# A minibinder against a DUF6881 domain-containing protein

The binder covered a surface of strands, adjoining loops and a short stretch of helix on a DUF6881 domain-containing protein from Bacillota. It was a 63-residue minibinder that met this surface with three strands and a helix. All structures and effects on binding here are a prediction model's presumably reasonable guesses, and none was measured.

Target sequence: MKDLCQYGNRPEDEWEILPWIPDPRPPFKIWVKPEQIAPFFLIPHHPYAISLLLKISDGFRIEEFCRLGLTGSSEDWERLVQGVIREFEENNSGVDLFHFDSDEDVFCVYSQYIDDLMLLSKMIWAACDDVKVMRTYLGVIEYIKLFWEDASEGEPPVILYEVDIESDRLVRRSIDIFMDGHTRNIPDLYDGAIEITPIPTVEELNAHVWGEEFHACIIEKAEFEAIWENRTYNGEIKGQCCRGGT

Starting binder: MIIIHWVNEREDADGNIIYVLTIFIEKDGNHYIFLIPVDSLDLTDDEVDSYIEDALEEIKEHQ

Folding the sequences together gives this model.
């Protein structure tokens, strides 16, 4: 893996991009050679900021995006980088550190805080290094199976959720699963879903944010789609007690 | 050669407010970035010019 954030400083004044909080003693120095961040590049962005850019025509990581059902467009890059920014912001106070200014031909993210931008560039490189890492940042759809242990007659003891993390965990589709195994497909949020979004994480649900009668697990897209198409469920109606979840 | 600069307010690791002058220089295809603590958001043109001259001299001494 190439380190995009390499720099050349005097040995006694050497600064790394990773310590983006400067030593309070002046000056901090960051020296960047184009090959260290290629295929990305820097240009001034008015007013008073620097842009990190990528030409879409370079086809950088296009095969990886294609394996994820995407095209490597500037919009796809913004989605990836938005995920990286969320991780960045978990470790820093403040919001609105980074802004997009892309068009069809160029991905662009800019900041007035150049040390933060340089750290972000290193994180982007790590994020796009393989498909499994990219999936983590691209605003994942989660599929959740929820068990409702005390569901009454007429209520579904199992509910499947298709959750869009990019839309504040809003439900896209859900499936009510009844005791006899028949199912009811709910094609969007406003078409009779049992629960209004956002949907908590599996960890939060198993910590009883909705009550002790609910237990949840992650499922794969293939399981959700098979049940959606077949309109029948042959799986477990009562949730497993795991040792961490009892 | 491109030179831009600005001052912004930041918090240090202890939560104190500091002011940082950023100087970005593109020279010979390389990018040189200087982050300099300063006393105020409002630097005079002479103060900024002095910081820029020092930065350029430092780049030259590294050549």
């Amino acid at each position: 893996m190439k380190d995009l954030c390499q720099y050349g400083n005097r040995p006694e004044d050497e600064w790394e991009i990773l310590p983006w909080i400067p030593d309070p003693r002046p000056p901090f120095k960051i020296w960047v050679k184009p090959e260290q961040i290629a295929p990305f590049f820097l240009i001034p962005h008015h007013p008073y900021a620097i842009s990190l850019l990528l030409k879409i025509s370079d086809g950088f990581r296009i095969e990886e995006f294609c394996r994820l059902g995407l095209t490597g467009s500037s919009e796809d890059w913004e989605r990836l980088v938005q995920g990286v920014i969320r991780e960045f912001e978990e470790n820093n106070s403040g919001v609105d550190l980074f802004h997009f200014d892309s068009d069809e031909d160029v991905f662009c993210v800019y900041s007035q805080y150049i040390d933060d931008l340089m750290l972000l560039s290193k994180m982007i490189w790590a994020a796009c290094d393989d498909v499994k890492v990219m999936r983590t940042y691209l605003g994942v759809i989660e599929y959740i199976k929820l068990f409702w242990e005390d569901a009454s007659e007429g209520e579904p003891p199992v509910i499947l959720y298709e959750v869009d993390i990019e839309s504040d965990r809003l439900v896209r589709r859900s499936i009510d699963i009844f005791m006899d195994g028949h199912t009811r497909n709910i094609p969007d949020l406003y078409d009779g879903a049992i629960e209004i979004t956002p949907i908590p994480t599996v960890e939060e649900l198993n910590a009883h944010v909705w009550g002790e009668e609910f237990h949840a697990c992650i499922i794969e897209k293939a399981e959700f789609e098979a049940i959606w198409e077949n309109r029948t469920y042959n799986g477990e109606i009562k949730g497993q007690c795991c040792r961490g979840g009892t | 050669m491109i030179i831009i600069h600005w001052v912004n307010e930041r918090e240090d690791a202890d939560g104190n407010i500091i002011y940082v002058l950023t100087i970005f220089i593109e020279k010979d295809g390389n990018h040189y970035i200087f982050l300099i603590p300063v006393d105020s958001l409002d630097l005079t043109d002479d103060e900024v010019d002095s910081y820029i001259e020092d930065a350029l001299e430092e780049i030259k001494e590294h050549q």

Each candidate was a single edit of the working design, meaning the best binder up to that point.

## The binder's helix and first strand

The edit E58->D shortened a helix residue that lay against target K29 and formed a salt bridge with it. Following this edit, predicted binding was essentially unchanged, and E58 stayed. Aspartate lost the packing but kept the salt bridge, suggesting that the extra length mattered little.

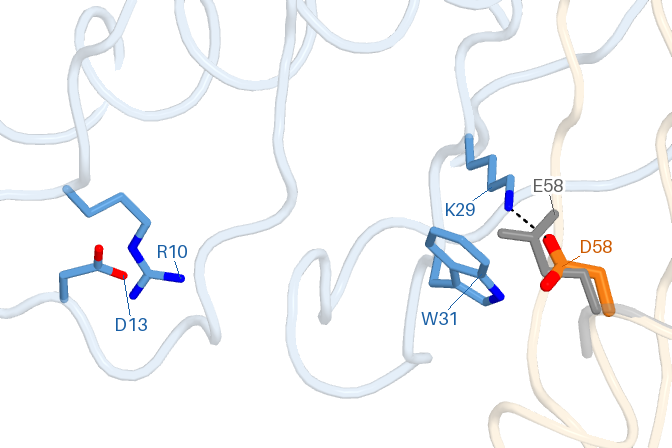
E58->D, with the old side chain gray, the new one orange, and target R10, D13, K29 and W31 blue. Each close-up shows one of several predicted models, with close polar atoms joined by dashes; a bond that most other predictions lack is treated as absent in the text.

W6->F shrank a first-strand ring that touched target Y48, A49, I50 and Q112 and hydrogen-bonded to the Q112 backbone. This pushed predicted binding downward, so W6 remained. The candidate could not be placed reliably on the target, leaving no contacts to explain the drop.

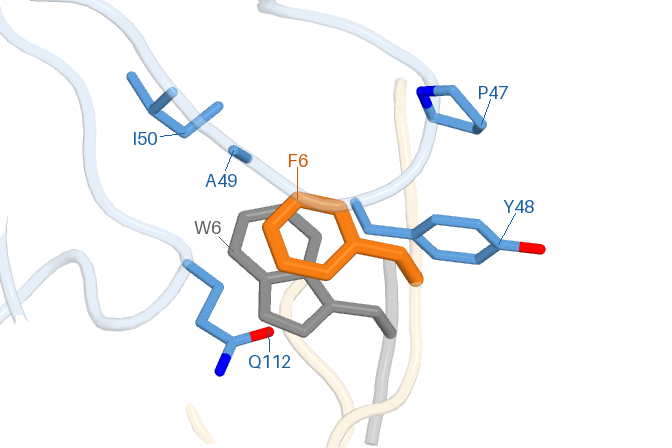
W6->F beside target Y48, A49, I50 and Q112.

## The paired strands and a binder loop

Binder I33, in the third strand, paired its backbone with target I30 and packed against I30 and I114. In the presence of I33->M, modelled binding appeared enhanced, and the edit was carried forward. Methionine kept those contacts and reached target V32 and M118, while binder T22 gained contact with I114. Its longer, flexible chain probably filled this hydrophobic pocket better.

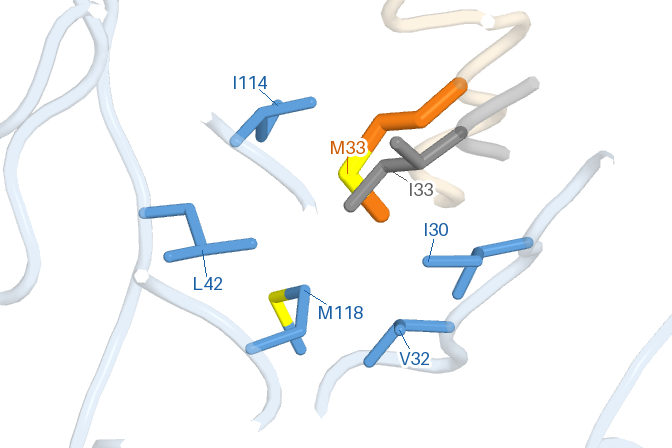
I33->M among target I30, V32, L42, I114 and M118.

A13->G removed the methyl group of a loop residue that grazed target R25. Introducing it left predicted affinity about level, and it was set aside. Glycine only brushed target P22 and D23, consistent with a peripheral position.

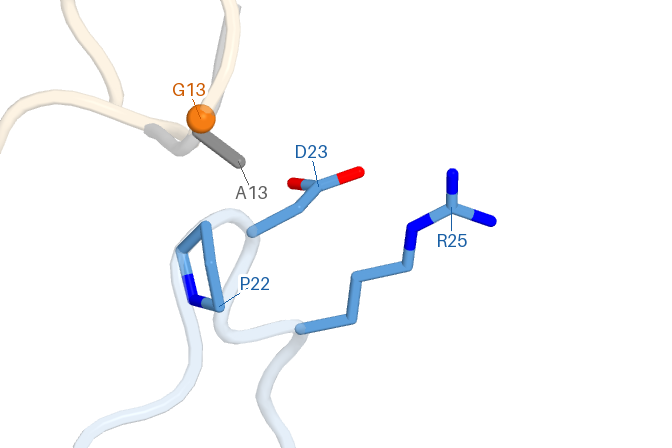
A13->G near target P22, D23 and R25.

M33->L replaced the methionine lying against target I30, V32, I114 and M118. Following the edit, the complex showed impaired binding in the prediction, and M33 stayed. Leucine did not reach V32, and binder V20 and F24 lost touch with target P26 and I114, respectively. With both isoleucine and leucine behind methionine, the pocket seemed to prefer a long, unbranched chain.

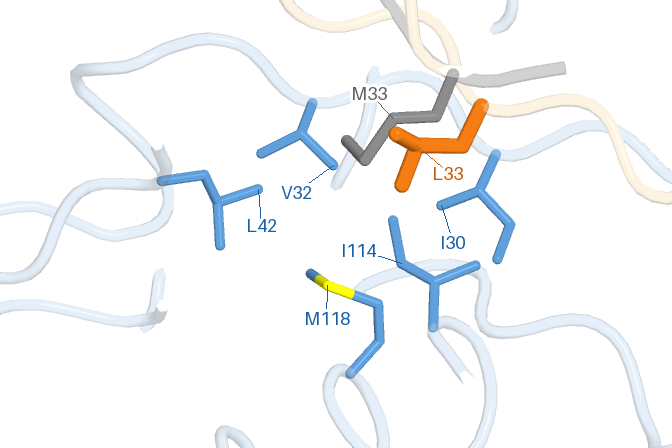
M33->L among target I30, V32, L42, I114 and M118.

## The binder's strands and the target's helices

R10->A truncated a first-strand arginine that rested on target Y113 and formed salt bridges with D115 and D116. It sent predicted binding sharply downward and was discarded. No dependable pose emerged, so the cause was uncertain, although losing both the packing and the positive charge beside an acidic patch was a plausible one.

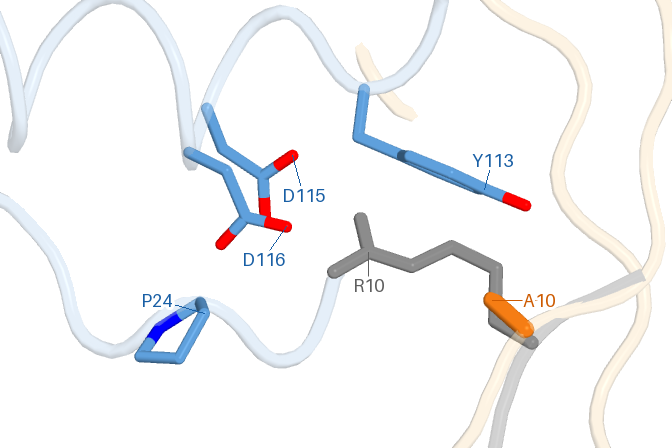
R10->A, overlaid on the earlier design's pose, with target P24, Y113, D115 and D116.

V20->L enlarged a second-strand residue that touched target P26. With leucine present, computed binding appeared unaffected, and V20 stayed. Leucine made no consistent target contact, and binder F24 lost target I114, suggesting that neither contact was essential.

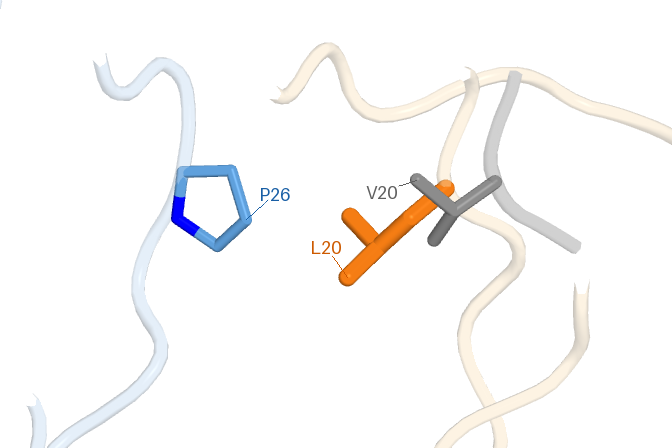
V20->L near target P26.

T22->Q lengthened another second-strand residue, which sat against target I114. Introducing glutamine raised predicted affinity, and this candidate became the working design. Q22 still touched I114 and added hydrogen bonds to the target backbone at Q112 and I114, so its greater reach may have helped. The surroundings also shifted. Binder W6 gained a hydrogen bond to the target Y48 backbone but left I50, binder F24 traded target I114 for L42, and binder N8 lost its hydrogen bond to Q112.

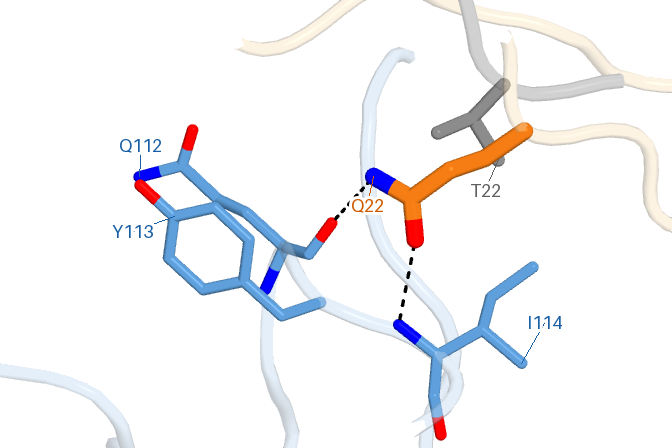
T22->Q beside target Q112, Y113 and I114.

H31->Y changed a third-strand residue that paired backbones with target V32 and touched L42. Following this edit, the complex showed improved predicted binding, and Y31 was kept. Tyrosine preserved those contacts, packed against target V32, P34 and I37, and hydrogen-bonded to the L42 backbone. Binder I2 also met target P44, and binder W6 regained I50. The larger ring probably covered the nonpolar patch while its hydroxyl reached a backbone partner.

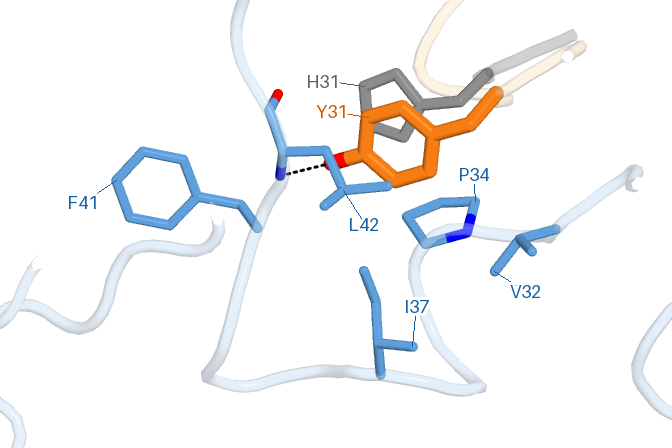
H31->Y among target V32, P34, I37, F41 and L42.

## The binder's loop and nearby strand positions

A13->K put a positive charge on the loop, where alanine now skimmed target D23. This moved predicted binding essentially nowhere, and A13 stayed. Lysine found no lasting partner despite the nearby aspartate, perhaps because it remained in solvent.

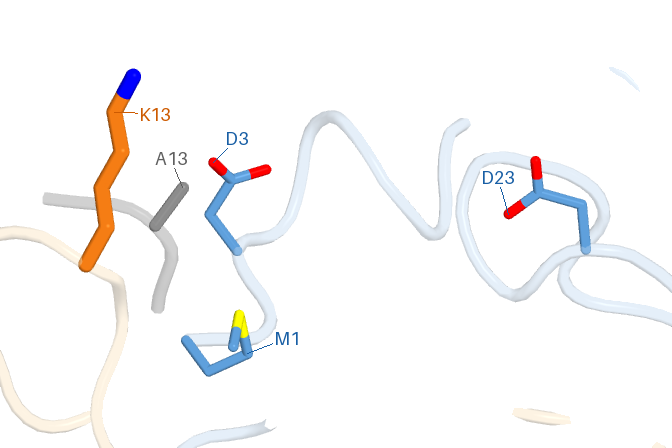
A13->K near target M1, D3 and D23.

E11->D shortened a first-strand residue with no persistent target contact. In its presence, modelled binding appeared much the same, and the edit was not adopted. Aspartate was equally disengaged, which probably explained the indifference.

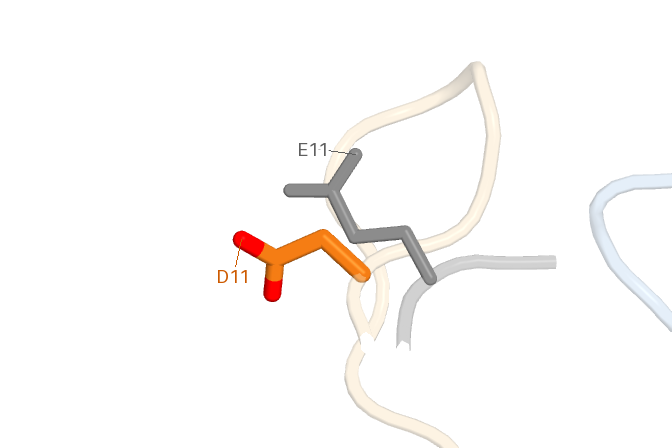
E11->D, with no target residue close enough to draw.

Q22->M replaced the glutamine that touched target I114 and bonded to the Q112 and I114 backbone. Introducing methionine roughly maintained predicted affinity, and Q22 stayed. The hydrogen bonds disappeared, but methionine lay against target Y113 and I114. Packing by a chain of similar length could apparently substitute for them.

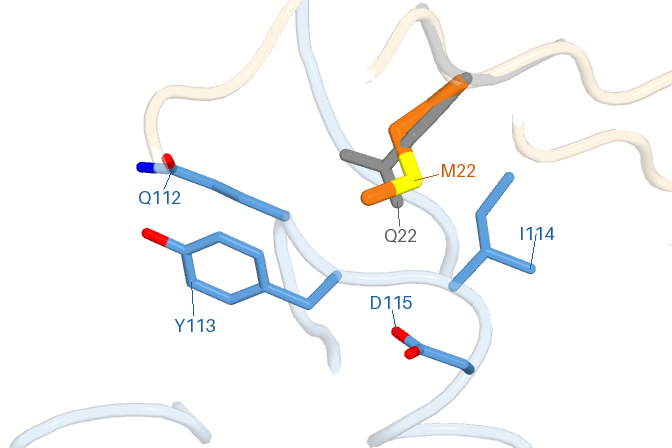
Q22->M beside target Q112, Y113, I114 and D115.

P37->W placed a large ring at a third-strand position that no longer touched the target consistently. Following the edit, computed binding was about unchanged, and P37 remained. Tryptophan reached target M1, but contact with a possibly mobile chain end seemed to offer little.

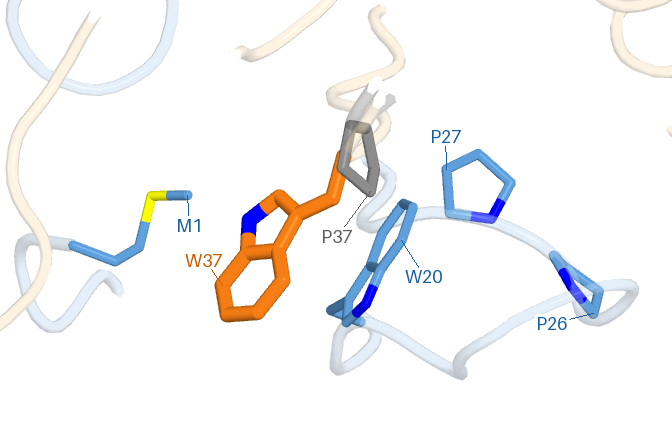
P37->W near target M1, W20, P26 and P27.

## The binder's aromatic contacts

W6->F was tried in the updated working design, where tryptophan touched target Y48, A49, I50, Q112 and I114 and hydrogen-bonded to the Y48 and Q112 backbone. The edit drove predicted binding down and was dropped. Phenylalanine touched the same residues but made no hydrogen bonds. This suggested that the indole NH, which phenylalanine lacks, contributed something beyond aromatic packing.

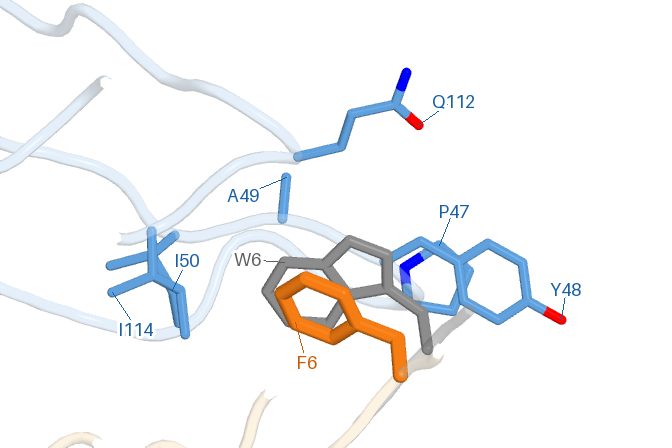
W6->F among target Y48, A49, I50, Q112 and I114.

Y31->E put an acid in place of the tyrosine that covered target V32, P34, I37 and L42 and bonded to the L42 backbone. With glutamate present, modelled binding appeared diminished, so Y31 stayed. Only the backbone pairing with V32 and the packing on L42 survived at this position. Elsewhere, binder I2 lost target P44, and binder F24 and M33 lost L42. New contacts from binder N30 to target W31, and from binder Y32 and F34 to target W15, evidently did not compensate. Like histidine, glutamate probably covered too little of the nonpolar patch.

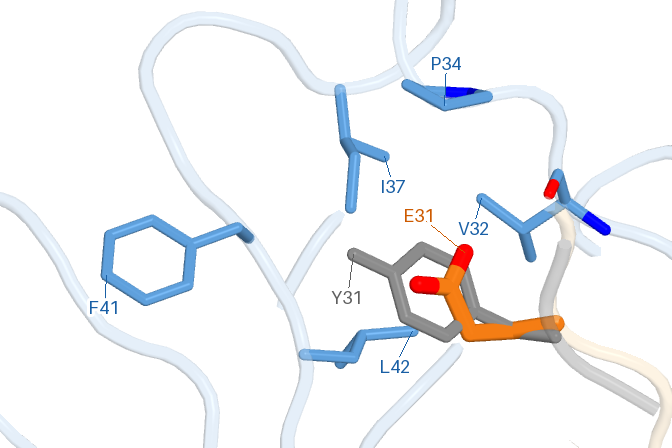
Y31->E among target V32, P34, I37, F41 and L42.

## Around target I114 and D115

Q22->R put a long, charged chain where glutamine touched target I114 and bonded to the Q112 and I114 backbone. Introducing it lowered predicted affinity, and Q22 was retained. Arginine touched target Y113 and formed a salt bridge with D115, but gave up the hydrogen bonds and the I114 contact. Binder M33 also lost target L42, and binder L35 lost I114. Since methionine had managed without the hydrogen bonds, disturbed packing around I114 was the likelier cause.

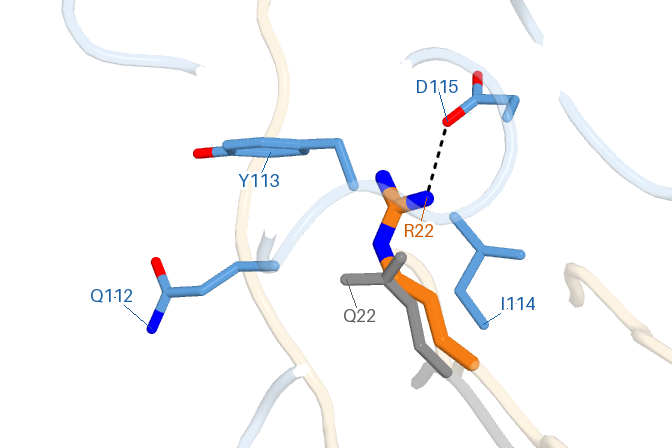
Q22->R beside target Q112, Y113, I114 and D115.

L35->D altered a third-strand residue that paired backbones with target F28 and lay against F28, I114 and D115. Following this edit, the complex showed weaker predicted binding, and L35 stayed. Aspartate held on to F28 but lost I114 and brought a negative charge close to D115. Binder Q22 lost its hydrogen bonds to the target backbone, and binder F34 left target W31. Repulsion and reduced hydrophobic contact probably both contributed.

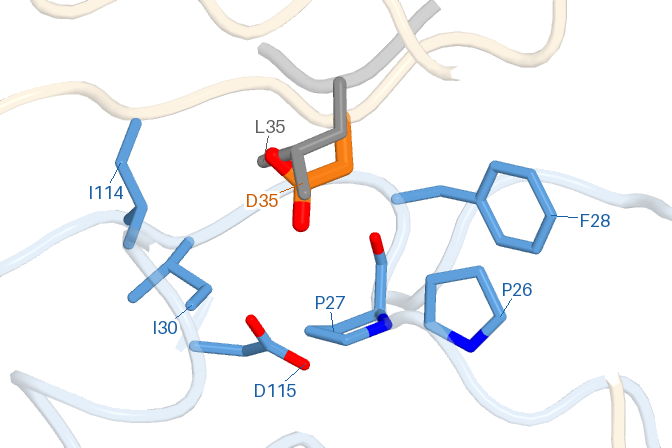
L35->D among target F28, I30, I114 and D115.

## The whole interface

The best design overall carried I33->M, T22->Q and H31->Y. It was predicted to bind far better than the starting binder, with a confidently modelled interface.

Final binder: MIIIHWVNEREDADGNIIYVLQIFIEKDGNYYMFLIPVDSLDLTDDEVDSYIEDALEEIKEHQ

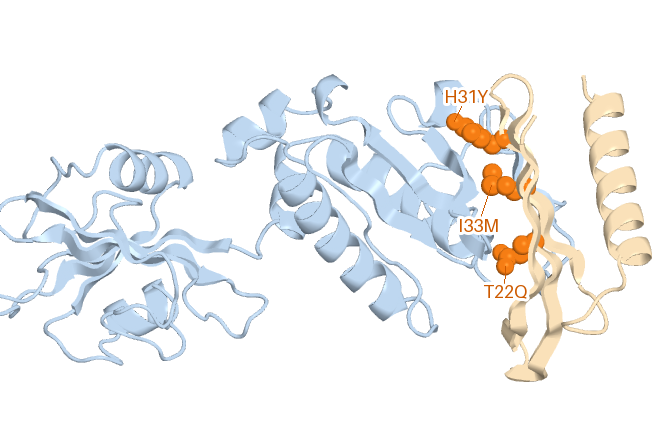
The final complex, with the target pale blue, the binder pale orange, and the side chains changed by T22->Q, H31->Y and I33->M as orange spheres.

The predictions favored a binder whose third strand paired, at positions 31, 33 and 35, with the backbone of target V32, I30 and F28. On that strand they preferred tyrosine at 31 for its ring and hydroxyl, flexible methionine at 33, and hydrophobic leucine at 35. Binder position 22 suited a long, uncharged chain against target I114, either glutamine or methionine. On the first strand, they favored a hydrogen-bonding tryptophan at 6 and a positively charged arginine at 10, facing target D115.

The changes to avoid, by these predictions, were truncating binder R10, phenylalanine at 6, branched chains at 33, acids at 31 or 35, and arginine at 22 despite its salt bridge. The edits tried at binder positions 11, 13, 20, 37 and 58 made little predicted difference.